A nanobody against ribosomal protein S15

Our starting design is a nanobody of 118 residues, modelled against the helices of 30S ribosomal protein S15 from Candidatus Collierbacteria. Every structure and outcome here is computed, with no assay behind it.

The target sequence: MKNEREIIRARTLTEEREKACAACNLLQQAQHEVRLQLKQAMIDQDAEKITSLRLQLKKNRRGYTGLRHLNKVLFRLRQYI

The starting nanobody: QVKLEESGGGLVQAGGSLRLSCAASGRTDSINAVGWFRQTPGKERELVAAIFSGTGGTHYADSVKGRFTISRDNAKSTVYLQMNSLKPEDTAVYYCAAYDEARNTVYWGPGTQVTVSS

Co-folded model of the target and the binder:
């Protein structure tokens, strides 16, 4: 039988996991948008824009990887409740 | 340290309109994506719309395309969601979220209730 402290902790972990999943969705859409603009910049042969968009994509990939890792950690922590 | 505050929610009849605001304060210089999410009890937060500072692009969920418009007022550090042709299924708590690229952190507002009556 769960006590009040355990119920509050489980609710908190569920909320944090939901927020991490939502954040991953936001970054996935950001990556998609950058890829579309990079494709257009390559068609336009705009070297300066290509360089900046590649840097932005690299940053977006790093952010996404970190949030995916947090999501996995929060999922595993739920196992101990 | 970024604080987000949503406003503009409320009760509206189907077919009506509402405009939500997400005001950001604090260190907002590295925020490069802002999204609106919505949530009903027992379900996960659904991405509704997003706007991207670096590219200027926008994204919409299929369920809101043509009815909702996201926009940004850089001078006020505020992102808006204009919701037209509202349906009862749009009833939810709406949250704004901002991604801070420099700190790899997402900030969330406390949410605002939107209720669409038939």

Numbering runs sequentially along each chain, without an antibody scheme. The binder's framework residues F37, R45, L47 and W108 lie against the target's K19, A22, N25, L26 and Q29. CDR2 continues along that stretch to Q37, while CDR3 touches the target's A23 and L27 and reaches across to Q56, K59 and G63. Each mutant is compared with the best design so far, which we call the parent sequence.

We begin in CDR2 with F52->Y and T55->L. F52 rests on the target's Q29, A30 and E33, and T55 on its E33 and Q37. The pair is expected to weaken the complex greatly. No reliable binding pose emerges. The added hydroxyl may be hard to bury, or the leucine too bulky, but we cannot separate the two.

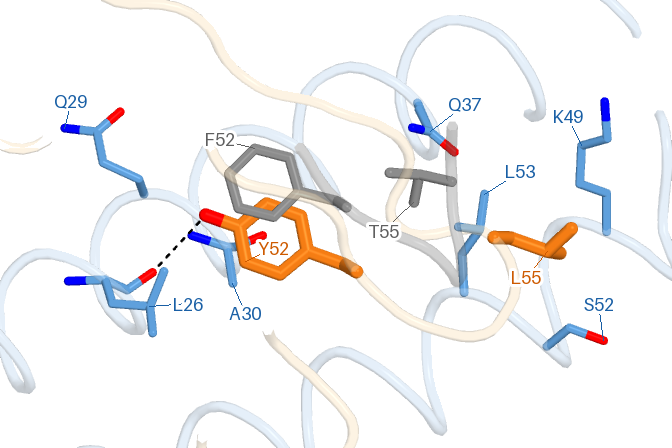
F52->Y and T55->L near target L26, Q29, A30 and Q37, with old side chains gray, new ones orange and target residues blue. Throughout, dashed lines are the polar contacts of just the one model drawn; the description keeps to bonds found in a majority of the models.

Staying in CDR2, take G54->S and T58->R. G54 has no consistent contact, and T58 only grazes the target's E33. Together they probably improve binding, and both enter the parent sequence. S54 now meets the target's Q56, while R58 finds no steady partner. The binder's F52 also gains target L26, and its N104 hydrogen-bonds to the backbone of target G63. A small polar serine suits a glutamine neighbour, though neither swap is tested alone.

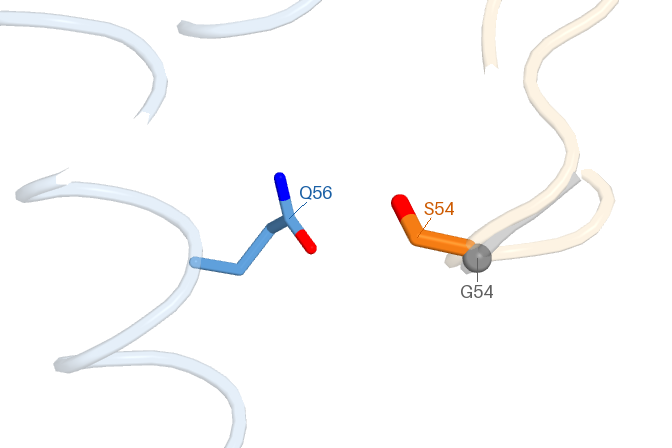
G54->S beside target Q56.

Next come G35->D in CDR1 and Y99->E in CDR3. G35 brushes the target's L26, and Y99 lies against its L27. This mutant is likely a far looser binder than the parent sequence. It has no dependable pose, plausibly because two carboxylates would have to give up water to sit beside leucines.

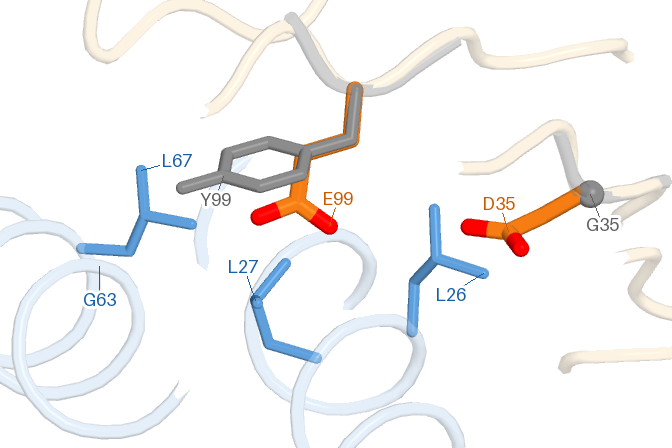
Y99->E and G35->D, overlaid on the parent's pose, with target L26, L27, G63 and L67.

Now consider A50->I and T55->F, both in CDR2. A50 just reaches the target's L26. In this parent, T55 touches target V34 and Q37, and its backbone hydrogen-bonds to Q37. The interface is likely much worse than the parent's. The binder cannot be placed with confidence, and either larger side chain could be crowding the target.

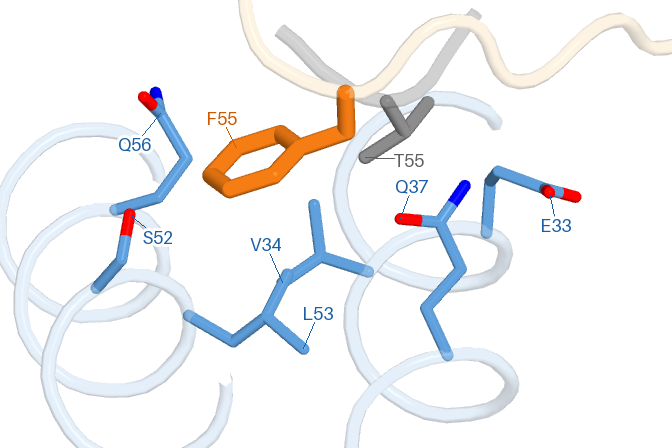
T55->F among target E33, V34, Q37 and L53.

Further along the loop are G57->V and H59->N. G57 skims the target's E33 and Q37, while H59 lies on its Q29 and hydrogen-bonds to it. Relative to the parent sequence, the predicted interaction is much weaker. The pose becomes uncertain. Asparagine can make hydrogen bonds but may not reach as histidine does, and valine may restrict a backbone that needs glycine's freedom.

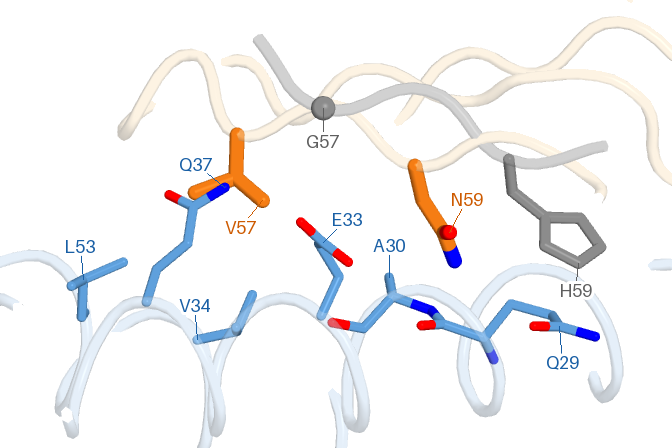
H59->N and G57->V near target Q29, E33 and Q37.

In CDR3 we have a single swap, V106->L, where the valine contacts the target's A23. This is expected to strengthen the complex, and it joins the parent sequence. The leucine covers both A22 and A23, suggesting that its extra reach fills space above these small residues. Elsewhere, binder F37 gains target L26, binder N104 gains target L67, and binder S54 forms a hydrogen bond to target Q56. The binder's R45 and F52 let go of K19 and L26, respectively.

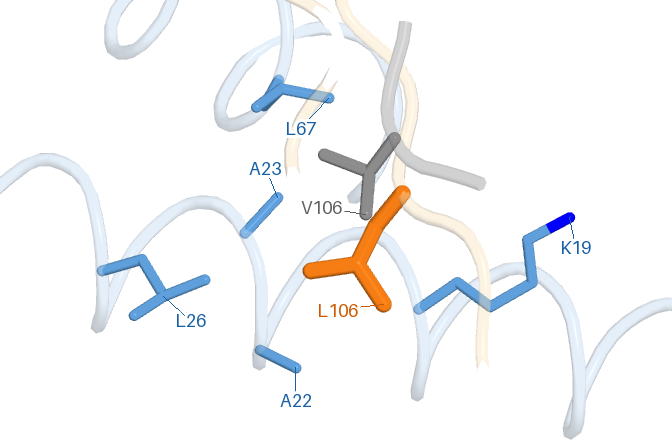
V106->L with target K19, A22, A23, L26 and L67.

Then comes G57->S, at the glycine lying lightly against the target's E33 and Q37. This probably impairs binding. Yet the serine touches E33 and hydrogen-bonds to it, and binder F52 recovers target L26. What disappears is the hydrogen bond from binder S54 to target Q56. A side chain at 57 may shift the loop, so that a new bond comes at the expense of an existing one.

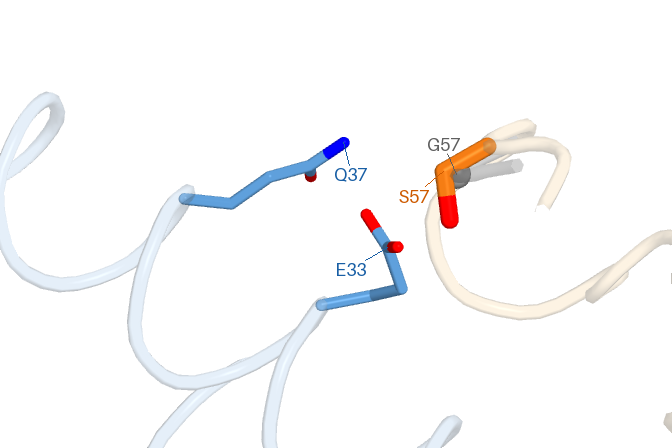
G57->S beside target E33 and Q37.

The next mutant combines T55->L with G56->H. T55 sits against the target's Q37, with its backbone hydrogen bond, and G56 has no regular partner. The result is likely a much looser binder. No convincing pose is found. Every mutant that enlarges T55 has now fared this way, which suggests limited room, although each carries a second swap.

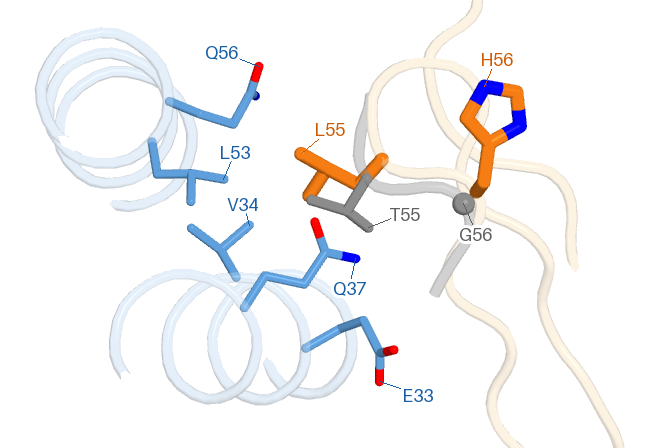
T55->L and G56->H near target E33, V34, Q37 and Q56.

What about A50->S with G56->S? The alanine is at the edge of the target's L26, and the glycine makes no lasting contact. The interface is likely worse than the parent's. S50 only grazes target L26 and Q29, and S56 finds no steady partner, so the contacts do not explain the loss.

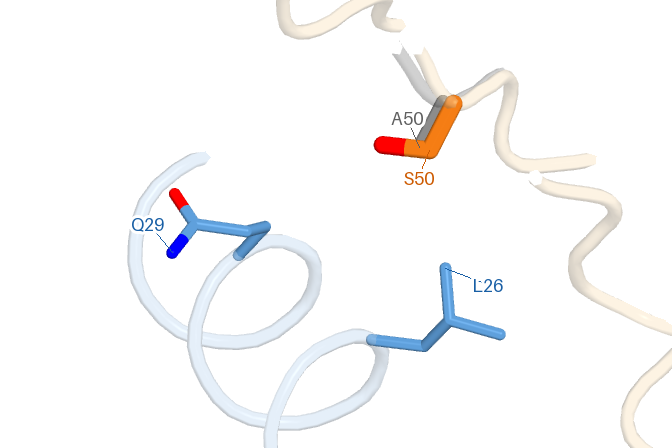
A50->S near target L26 and Q29.

Now take S53->F in CDR2 and A97->G in CDR3, where neither original residue holds a contact with the target. Relative to the parent sequence, the predicted interaction is stronger, so both are carried forward. F53 still has no steady contact, and G97 only brushes target L26. Binder F52 regains L26, while S54 and T55 pack less against target Q56 and Q37 but keep their hydrogen bonds. The benefit may be indirect, through how the loops settle, and we cannot assign it to either swap.

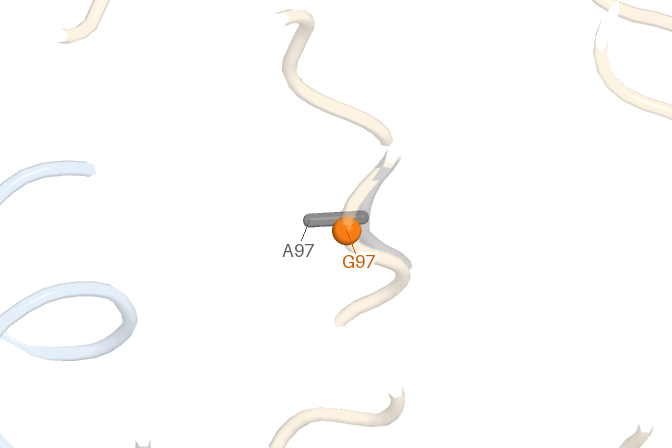
A97->G, with no target residue close enough to be drawn.

With R58->K we replace a CDR2 arginine that scarcely reaches the target's E33. This is expected to leave the complex essentially unchanged, and the parent sequence keeps its arginine. Lysine touches E33 just as faintly and carries the same charge, so arginine's particular shape seems unimportant.

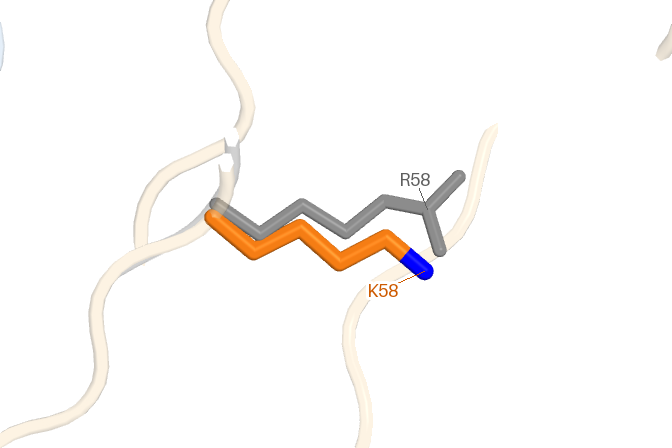
R58->K, with no target residue near enough to be shown.

Back in CDR3, we pair Y99->M with L106->F. Y99 covers the target's L27, and L106 its A22 and A23. These swaps probably impair binding severely. Methionine keeps L27, and phenylalanine keeps A23 while trading A22 for L26. The binder's N104, however, loses target G63 and L67, hydrogen bond included. Both new residues are hydrophobic, so the trouble may be a change of shape that moves their neighbour out of place.

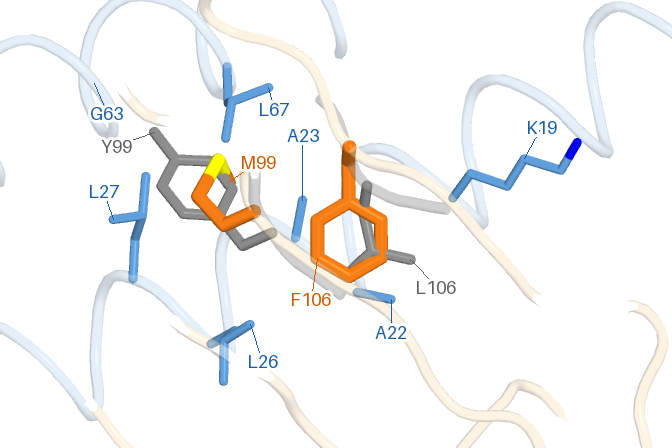
Y99->M and L106->F with target A22, A23, L26, L27, G63 and L67.

Another mutant joins A50->Y in CDR2 to T105->E in CDR3. The old residues make only glancing contact, A50 with the target's L26 and T105 with its K19. This likely makes the binder far looser. There is no trustworthy pose, so we cannot tell whether the glutamate could pair with K19. Crowding by the tyrosine would fit the earlier mutant that enlarged position 50.

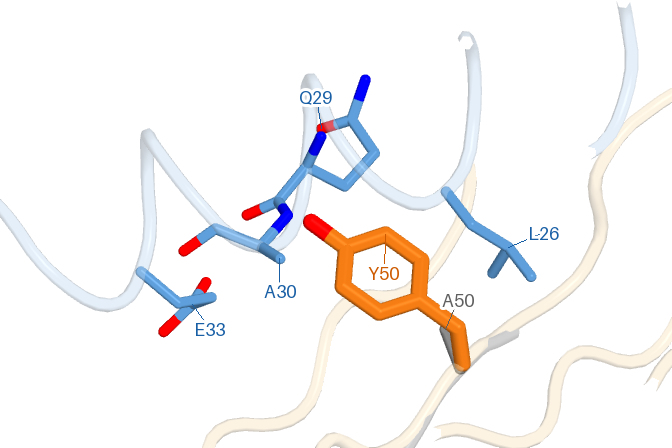
A50->Y, overlaid on the parent's pose, with target L26, Q29, A30 and E33.

Consider H59->L with N104->V. H59 hydrogen-bonds to the target's Q29, and N104 to the backbone of its G63, while also touching L67. The interface is likely far worse than the parent's. The binder has no well-defined placement. Neither new side chain can hydrogen-bond, so two polar anchors are presumably lost at once.

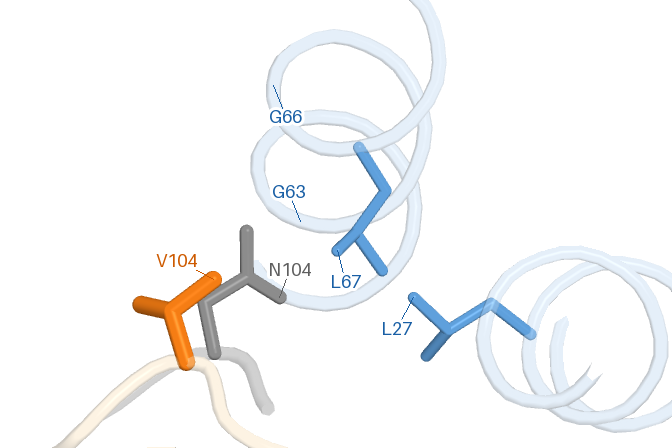
N104->V, overlaid on the parent's pose, with target L27, G63, G66 and L67.

We turn to R58->G and L106->P. The arginine is barely within reach of the target's E33, and the leucine sits on its A22 and A23. Relative to the parent sequence, the predicted interaction is far weaker. The pose shifts, taking P106 to target L67 and L70, and G58 has no stable contact. Binder F52 loses target L26, and binder N104 loses target G63 and its hydrogen bond. Proline's rigid ring may distort CDR3, though the glycine could contribute.

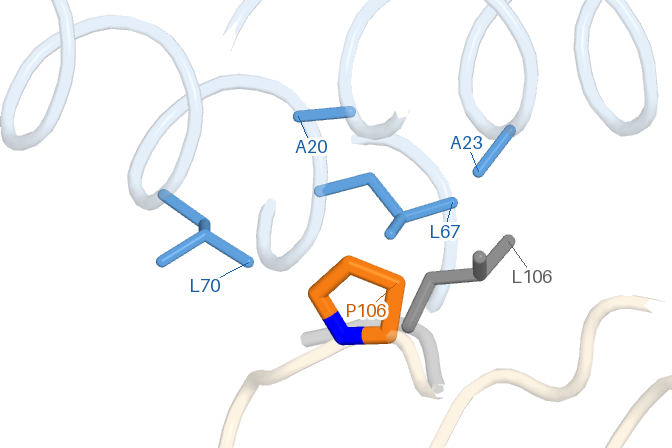
L106->P, with the old binder overlaid on the new pose, near target A20, A23, L67 and L70.

Now take G35->L in CDR1 and A50->I in CDR2, where both original residues lightly touch the target's L26. The pair is expected to weaken the complex substantially. No credible pose is obtained. Hydrophobic side chains should suit a leucine partner, so space is the more likely problem.

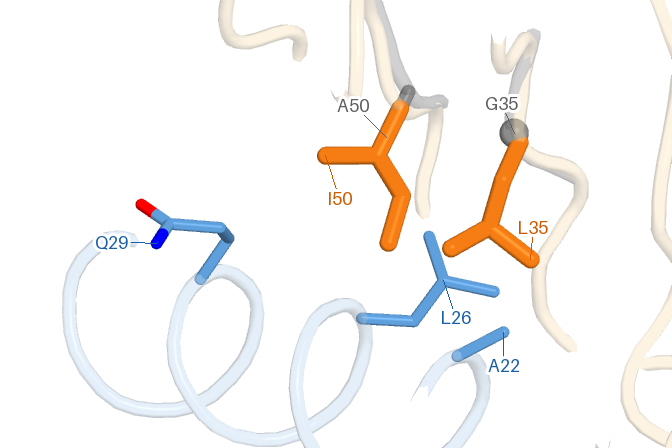
A50->I and G35->L, overlaid on the parent's pose, with target A22, L26 and Q29.

The best design overall carries S53->F, G54->S, T58->R, A97->G and V106->L. Its interface is modelled with confidence, and it is predicted to bind far better than the starting design.

Its sequence: QVKLEESGGGLVQAGGSLRLSCAASGRTDSINAVGWFRQTPGKERELVAAIFFSTGGRHYADSVKGRFTISRDNAKSTVYLQMNSLKPEDTAVYYCGAYDEARNTLYWGPGTQVTVSS

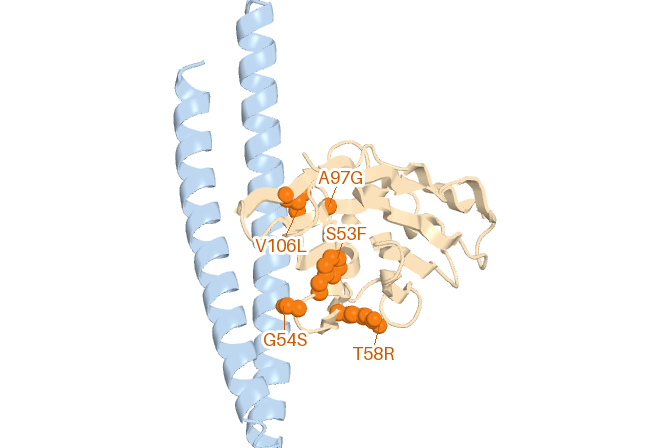
The final complex, with the target pale blue, the binder pale orange and side chains that differ from the start as orange spheres.

So what does this target want? The predictions favor hydrophobic cover over its A22, A23, L26, L27 and A30, supplied by the binder's F37, L47, F52, Y99, L106 and W108. Leucine at 106 is the one gain traced to a single swap. Around that patch they favor hydrogen bonds from binder to target: S54 and E101 to Q56, H59 to Q29, the T55 backbone to Q37, and N104 to the G63 backbone. At binder position 58, arginine and lysine serve about equally.

The predictions also favor keeping the binder small at 35 and 50, with threonine at 55 and glycine at 56 and 57. They argue against acidic groups facing the target's leucines, replacing H59 or N104, and phenylalanine or proline at 106. Most of these cautions come from paired swaps, so the blame on any one residue remains an inference.